# Side-chain recognition between an antibody Fv and a cyanobacterial aspartyl protease

The target is an aspartyl protease from Cyanobacteriota: MINGYFGSEGELFFEIDLIAADGSIITVDALLDTGFTDWLAMNIQDAESLNWSFEGEREMKTARGTANFNLYRGSISFEGEPLNIPVLVGEDISEILIGLPWLERWRLVVDKPANLLTLGS

The starting Fv, numbered sequentially along each chain, is: VH: QVQLVQSGAEVKKPGASVKVSCKAFGYTFLDYVIHWVRQAPGQGLEWVGWIIALLTRIRYAQKFQGRVTMTRDTSISTAYMELSRLRSDDTAVYYCARAKRSRPRILDSWGQGTMVTVSS VL: DIQMTQSPSSVSASVGDRVTIACQASQYVSSEVNWYQQRPGKAPQLLIYAASTLQSGVPSRFSGSGSGTDFTLTINSLQPEDFATYYCQQGHNSYSTFGGGTKLEIK

The two are predicted to dock like this:
């Protein structure tokens, strides 16, 4: 279980570990977005700096029609467990996003009045 | 030996910009986060922001949002902080400091500081 | 934002004295508090991280304790080089925050 942090607009931030292709660990702030349906999203420069492998494009239906997203293979570590995951990569992504697959595995607690934000087992 | 060497003192007028450099020696630049911390004369330490050298990830203190830009040039192991629309209360010593990527808020080595004086 | 309140703001002491400096966080920060020493005219230096872990090369007369919101730095048997300003810093979130500092002066 990890403690998160509320952003200035009430955003849900958690510190997560990315595993670069060389095995080194990079700790980053990630924005948890319950409207995001995939494991991880980031900008292309960060995915390339981590030397993660491009795996193709994924066609997705959005409110504005069909769009293609670049798909990379990446790795994270959470609660000491390394995971290989798909990563959505684009040029206009200003944050590192984490989405609903995290909530299928770990419990999220959000209690703004108590200033409490946690994610984990 | 680990060393962070900063650019020299600057004297600026209100409304100008300043860009301070921080060059890393004796360690692998890409393994670290660079923080910027300032100290006005006779005052305490004030955190300005950080940049992850390997990535494009940044964070700025809310107070500086919109006036500060942090960059780095990995080919020369150098981080930069640029502060625009300078005011007299921006007069301070500006420090860079490093933190390991896996412990990104423990500032284990500091530069010598750069005095920025903003006066009419 | 997490505010860090240091006390006292200054203290006068003699060589050989024991000094304790307090730091209080405005909210829970686990053990993610670091301490820095700044000698006059010099850059700060890391003394203690994770509330109680001594940085390599720091004399054993320095110690730290605390968890949650209340933290202390203790200096046993003050030496002449210990007269400096001390800062706590929370490392719990990405918007790092320093305490206001405690100036330790020769009595």
């Amino acid at each position: 279980m990890i403690n998160g942090y509320f952003g200035s607009e009430g955003e849900l931030f958690f510190e997560i570990d990315l595993i670069a292709a060389d095995g080194s660990i990079i700790t980053v702030d990630a924005l948890l977005d319950t409207g995001f349906t995939d494991w991880l999203a980031m900008n292309i420069q960060d995915a390339e700096s981590l030397n993660w492998s491009f795996e193709g494009e994924r066609e997705m239906k959005t409110a504005r029609g069909t769009a293609n997203f670049n798909l990379y293979r990446g790795s994270i570590s959470f609660e000491g467990e390394p995971l290989n995951i798909p990563v959505l990569v684009g040029e206009d992504i200003s944050e590192i996003l984490i989405g609903l697959p995290w909530l299928e595995r770990w419990r999220l607690v959000v209690d703004k009045p108590a200033n409490l934000l946690t994610l984990g087992s | 030996q680990v060393q962070l060497v900063q650019s020299g003192a600057e004297v600026k007028k209100p409304g100008a910009s300043v860009k301070v450099s921080c060059k890393a020696f004796g360690y692998t630049f890409l393994d670290y986060v660079i923080h910027w911390v300032r100290q006005a004369p006779g005052q305490g330490l004030e955190w300005v922001g950080w940049i992850i050298a390997l990535l494009t990830r940044i964070r700025y203190a809310q107070k500086f949002q919109g006036r500060v830009t942090m960059t780095r040039d990995t080919s020369i192991s150098t981080a930069y902080m640029e502060l625009s629309r300078l005011r007299s209360d921006d007069t301070a010593v500006y420090y860079c400091a490093r933190a390991k990527r896996s412990r990104p808020r423990i500032l284990d080595s500091w530069g010598q500081g750069t005095m920025v004086t903003v006066s009419s | 934002d997490i505010q860090m309140t240091q006390s006292p703001s200054s203290v006068s002491a003699s060589v050989g004295d024991r000094v304790t400096i307090a730091c209080q966080a405005s909210q829970y920060v686990s053990s993610e508090v670091n301490w820095y020493q700044q000698r006059p005219g010099k850059a700060p230096q890391l003394l203690i991280y994770a509330a109680s872990t001594l940085q390599s090369g720091v004399p054993s007369r320095f110690s730290g304790s605390g968890s949650g919101t209340d933290f202390t730095l203790t200096i046993n048997s003050l030496q002449p080089e210990d007269f400096a300003t001390y800062y706590c810093q929370q490392g719990h979130n990405s918007y790092s925050t320093f305490g206001g500092g405690t100036k330790l002066e020769i009595k």

All structures and effects on binding described here are computed estimates, untested by experiment.

1. With alanine in place of heavy-chain Leu54 and isoleucine in place of heavy-chain Thr56, interaction with the target is predicted to be disfavoured. In the parent's CDR-H2, Leu54 rests against target Ile26 and Ser49, while Thr56 hydrogen-bonds to target Asn43 and Asp46. Alanine offers less nonpolar surface and isoleucine has no hydroxyl, so either could be responsible. The variant has no reliable modelled pose, and the starting design remains the parent.

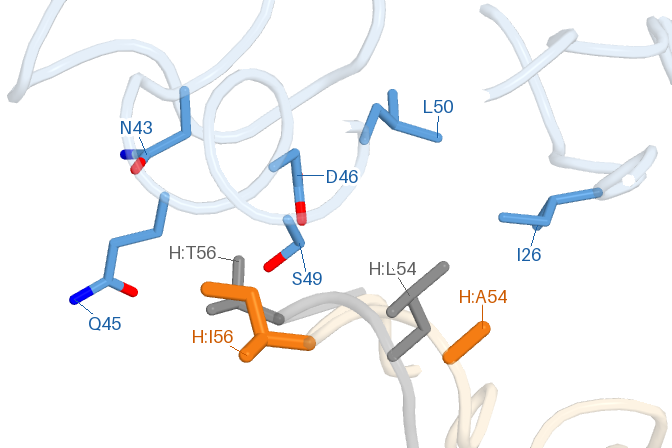
Heavy-chain Ala54 and Ile56 (orange) replace leucine and threonine (gray) near target Ile26, Asn43, Asp46 and Ser49 (blue). These views use one predicted model apiece and draw its polar contacts as dashes; only those that persist from model to model count as bonds in the text.

2. The model suggests that arginine in place of heavy-chain Leu55 leaves affinity far lower than before. Leucine lies against Asp46 and Leu50 on a target helix. The variant's contacts are uncertain, but this single mutation implies that the site suits nonpolar packing better than a long cation, despite the nearby carboxylate.

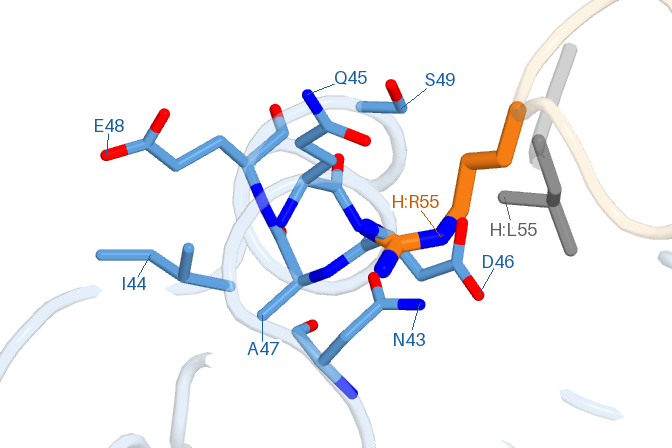
Heavy-chain Arg55, overlaid on the parent's pose, near target Asp46 and Ser49.

3. In simulations, the variant with histidine in place of heavy-chain Arg59 and asparagine in place of heavy-chain Arg105 binds far less favourably than the parent. The arginines form salt bridges with target Glu95 and Glu15, respectively. Shorter, largely neutral side chains probably sustain neither, although the two costs cannot be separated.

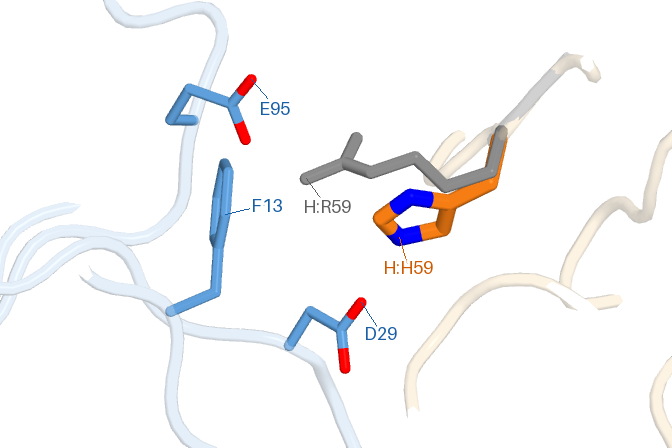
Heavy-chain His59, overlaid on the parent's pose, near target Asp29 and Glu95.

4. With histidine in place of heavy-chain Thr56 and serine in place of heavy-chain Arg105, binding is expected to be strongly disfavoured. No dependable pose emerges. An imidazole may fit poorly where threonine bonds to target Asn43 and Asp46, and serine cannot supply the charge that pairs with target Glu15.

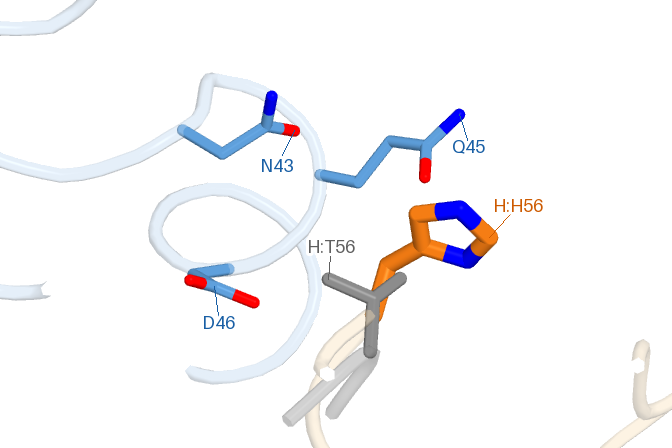
Histidine in place of heavy-chain Thr56, near target Asn43, Gln45 and Asp46.

5. Asparagine in place of light-chain Ser30 and proline in place of light-chain Tyr95 leave modelled affinity much lower. Ser30 has no persistent partner, whereas Tyr95 meets target Tyr5. Proline removes that aromatic ring and may distort CDR-L3, making it the likelier cause, though an unproven one.

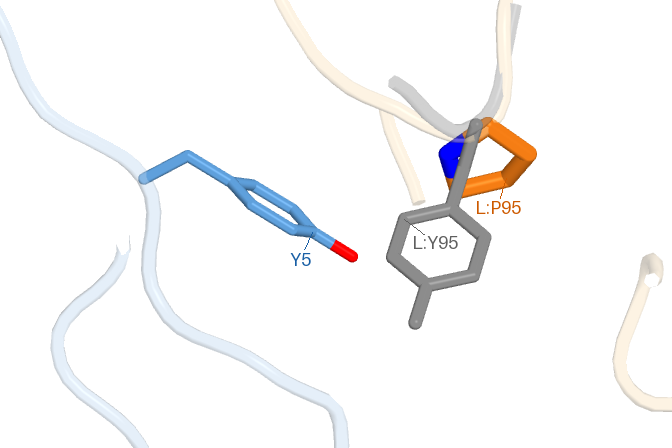
Light-chain Pro95, overlaid on the parent's pose, near target Tyr5.

6. The variant with arginine in place of heavy-chain Leu55 and threonine in place of heavy-chain Arg57 binds far less favourably in simulations. The parent's Arg57 pairs with target Glu95, touches target Ile96 and hydrogen-bonds to the target's Ser94 backbone. Since Arg55 alone is already very costly, this round says little about threonine.

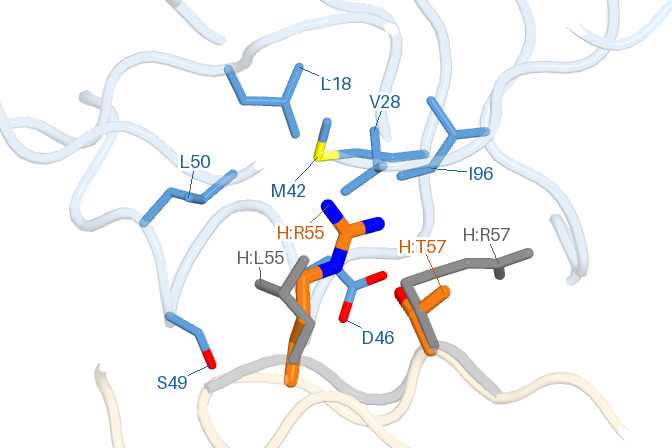
Heavy-chain Arg55 and Thr57, overlaid on the parent's pose, near target Asp46, Leu50 and Ile96.

7. With valine in place of heavy-chain Leu55 and phenylalanine in place of light-chain Tyr95, interaction is predicted to be strongly disfavoured. Both mutations are conservative, yet the complex cannot be placed reliably. Valine may fall short of target Asp46 and Leu50, while phenylalanine removes a hydroxyl from the ring beside target Tyr5.

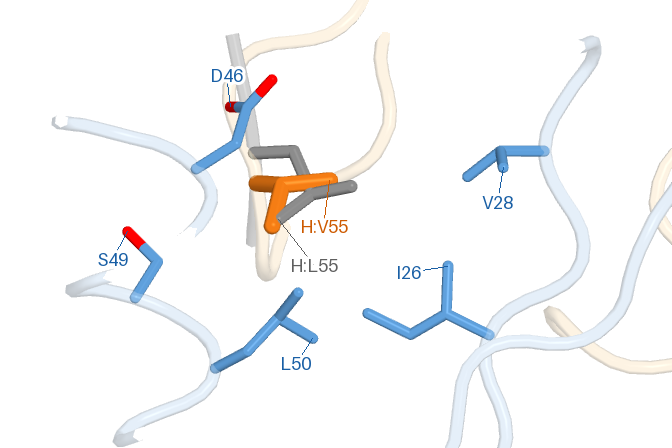
Valine in place of heavy-chain Leu55, near target Asp46 and Leu50.

8. The model suggests that lysine in place of light-chain Glu32 and phenylalanine in place of light-chain His92 leave affinity far higher. Glu32 has no stable contact, but Lys32 forms a salt bridge with target Glu15. His92 only grazes target Asn3, whereas Phe92 packs against both Asn3 and Tyr5. Elsewhere, heavy-chain Arg105 gains a salt bridge with target Asp29, and light-chain Tyr95 loses contact with target Tyr5. Charge matching and added packing may both contribute, and this variant becomes the parent.

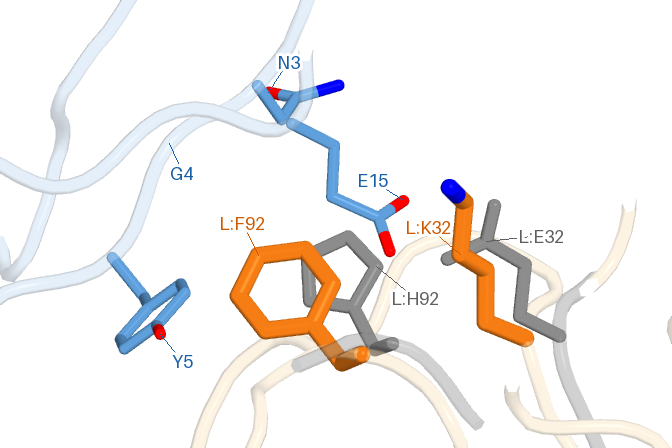
Light-chain Lys32 and Phe92 replace glutamate and histidine near target Asn3, Tyr5 and Glu15.

9. In simulations, the variant with asparagine in place of heavy-chain Leu54 and leucine in place of heavy-chain Arg59 binds far less favourably than the new parent. Both look like mismatches: a polar amide replaces the hydrocarbon against target Ile26, and a hydrocarbon replaces the cation paired with target Glu95.

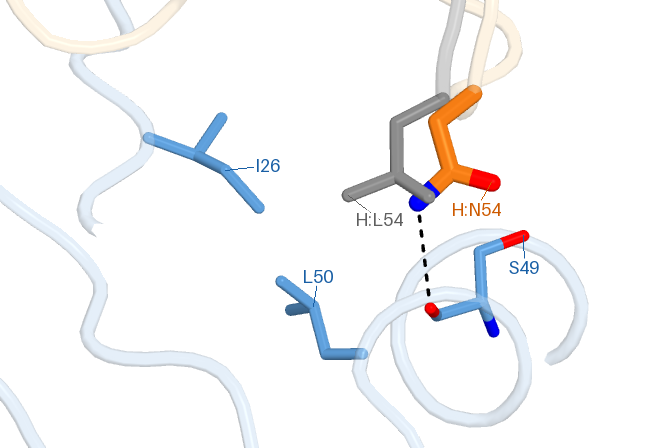
Asparagine in place of heavy-chain Leu54, near target Ile26, Ser49 and Leu50.

10. With lysine in place of heavy-chain Ser102 and alanine in place of light-chain Phe92, binding is expected to be strongly disfavoured. Lysine keeps serine's contact with target Ile25, adding a salt bridge to target Asp17 and a backbone hydrogen bond to target Thr27. Alanine loses the packing against target Asn3 and Tyr5, although light-chain Tyr95 returns to the latter. The missing phenyl ring plausibly outweighs these gains, but neither mutation is tested alone.

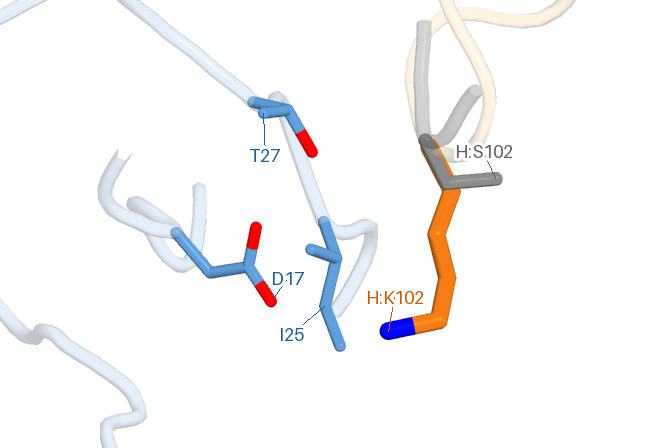
Lysine in place of heavy-chain Ser102, near target Asp17, Ile25 and Thr27.

11. Glutamine in place of both heavy-chain Leu55 and Arg59 leaves computed affinity much lower. With no trustworthy pose, the explanation rests on the parent: a neutral amide probably reproduces neither leucine's nonpolar fit against target Leu50 nor arginine's attraction to target Glu95.

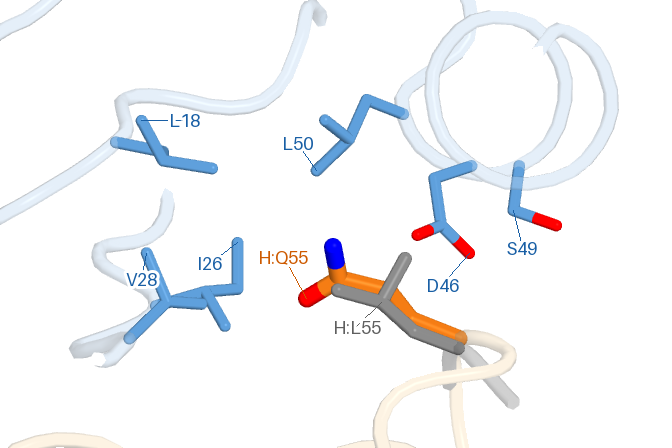
Heavy-chain Gln55, overlaid on the parent's pose, near target Asp46 and Leu50.

12. The variant with proline in place of heavy-chain Leu54 and tryptophan in place of heavy-chain Arg105 binds far less favourably in simulations. Proline may bend CDR-H2 away from target Ile26, and the uncharged indole cannot replace arginine's salt bridges to target Glu15 and Asp29.

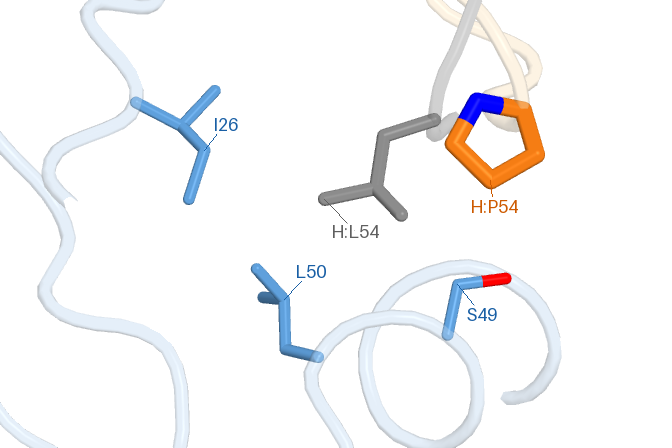
Heavy-chain Pro54, overlaid on the parent's pose, near target Ile26 and Ser49.

13. With glutamine in place of heavy-chain Leu54 and phenylalanine in place of heavy-chain Arg101, interaction is predicted to be strongly disfavoured. In the parent, Arg101 of CDR-H3 follows a target strand, hydrogen-bonding to Ser24, covering Ile26 and pairing backbones with Thr27. Heavy-chain Leu54 touches the same isoleucine, so the mutations may weaken one shared patch.

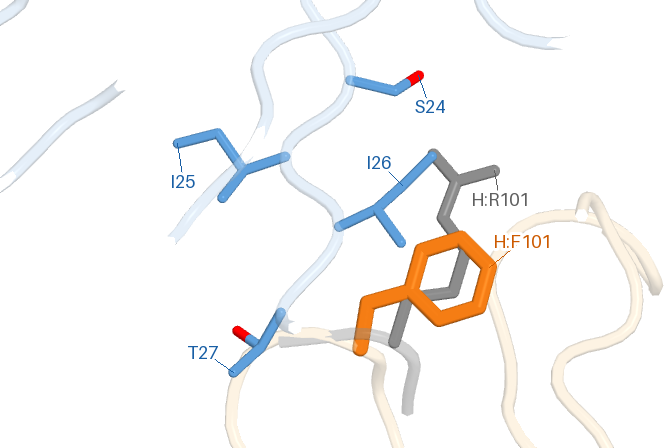
Phenylalanine in place of heavy-chain Arg101, near target Ser24, Ile26 and Thr27.

14. The model suggests that tryptophan in place of light-chain Tyr95 leaves affinity higher than before. The tyrosine has no lasting contact in this parent, while tryptophan reaches target Tyr5 and Phe13, presumably because its larger ring spans both. Target Asp29 also switches its salt bridge from heavy-chain Arg105 to heavy-chain Arg57. The mutation is carried forward.

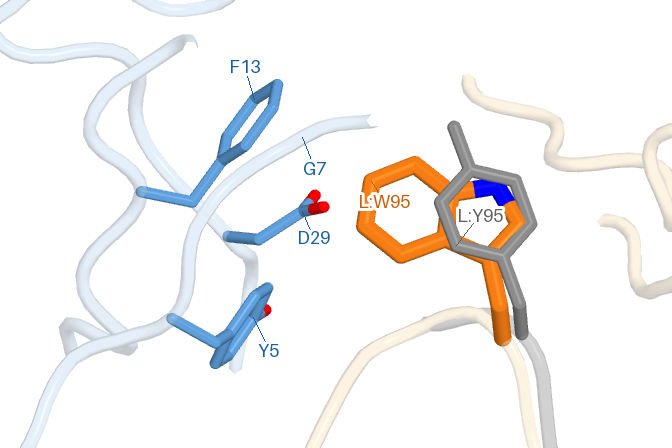
Tryptophan in place of light-chain Tyr95, near target Tyr5 and Phe13.

15. In simulations, the variant with tryptophan in place of heavy-chain Leu55 and aspartate in place of heavy-chain Arg57 binds far less favourably than the parent. Its pose is unresolved. The indole may crowd target Asp46 and Leu50, and aspartate may repel arginine's former partners, target Asp29 and Glu95.

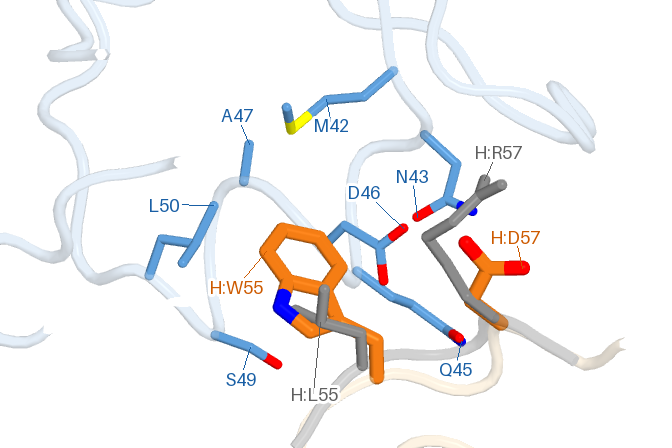
Heavy-chain Trp55 and Asp57, overlaid on the parent's pose, near target Asp46 and Leu50.

16. With isoleucine in place of heavy-chain Leu55 and valine in place of light-chain Asn93, binding is expected to be strongly disfavoured. Branching closer to the backbone may spoil the fit at target Leu50, and valine removes a polar group beside target Tyr5. The parent's contacts do not readily explain so large a loss.

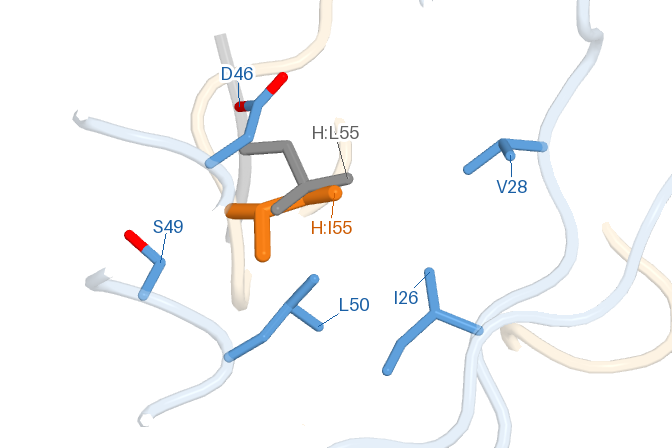
Isoleucine in place of heavy-chain Leu55, near target Asp46 and Leu50.

17. Glutamine in place of heavy-chain Arg57 and threonine in place of light-chain Asn93 leave predicted affinity higher. Glutamine gives up arginine's contacts, including the salt bridges to target Asp29 and Glu95, and instead lies against Asp29 and hydrogen-bonds to its backbone. Threonine retains the contact with target Tyr5. Nearby, heavy-chain Thr56 and Arg59 gain packing against target Asp46 and Asp29, respectively, and light-chain Ser94 adds a backbone hydrogen bond to target Tyr5. A closer overall fit may offset the lost ion pairs. Both mutations are kept, and neither can be credited alone.

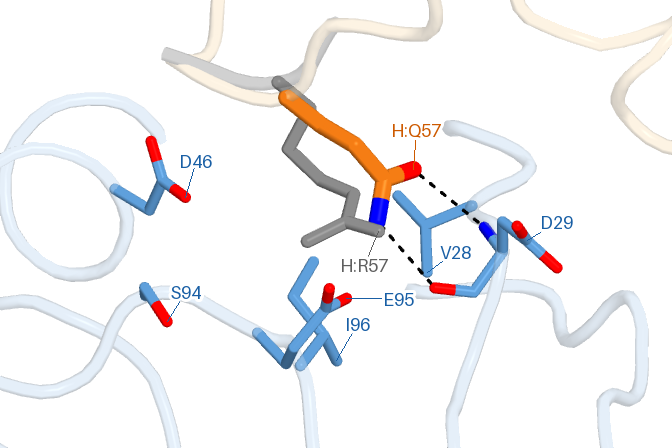
Glutamine in place of heavy-chain Arg57, near target Asp29, Glu95 and Ile96.

The best design combines heavy-chain Gln57 with light-chain Lys32, Phe92, Thr93 and Trp95. Its interface is modelled with confidence, and it is predicted to bind far more favourably than the start.

Its sequence is: VH: QVQLVQSGAEVKKPGASVKVSCKAFGYTFLDYVIHWVRQAPGQGLEWVGWIIALLTQIRYAQKFQGRVTMTRDTSISTAYMELSRLRSDDTAVYYCARAKRSRPRILDSWGQGTMVTVSS VL: DIQMTQSPSSVSASVGDRVTIACQASQYVSSKVNWYQQRPGKAPQLLIYAASTLQSGVPSRFSGSGSGTDFTLTINSLQPEDFATYYCQQGFTSWSTFGGGTKLEIK

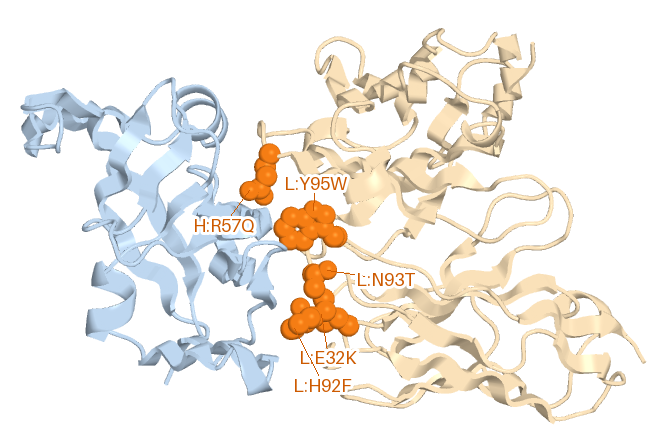
The final complex, with the target pale blue, the binder pale orange and side chains that differ from the start as orange spheres.

On the light chain, the predictions favour aromatic side chains at positions 92 and 95, covering target Asn3, Tyr5 and Phe13, and a cation at 32 opposite target Glu15. Between the rings, small hydroxyl-bearing residues at 93 and 94 also meet target Tyr5. Only tryptophan's benefit is shown in isolation.

On the heavy chain, they favour leucines at 54 and 55 against target Ile26 and the helix, and threonine at 56 for hydrogen bonds to target Asn43 and Asp46. Arginine suits position 101 along the target strand, and positions 59 and 105 opposite target Glu95 and Glu15, while 57 accepts a neutral amide. Most of these preferences are inferred from paired mutations.

The predictions argue against putting proline in the contact positions tested, trimming light-chain Phe92, or neutralising heavy-chain Arg59 and Arg105. Above all, they favour leaving heavy-chain Leu55 intact, since every variant that replaces it, even conservatively, is computed to bind far less well.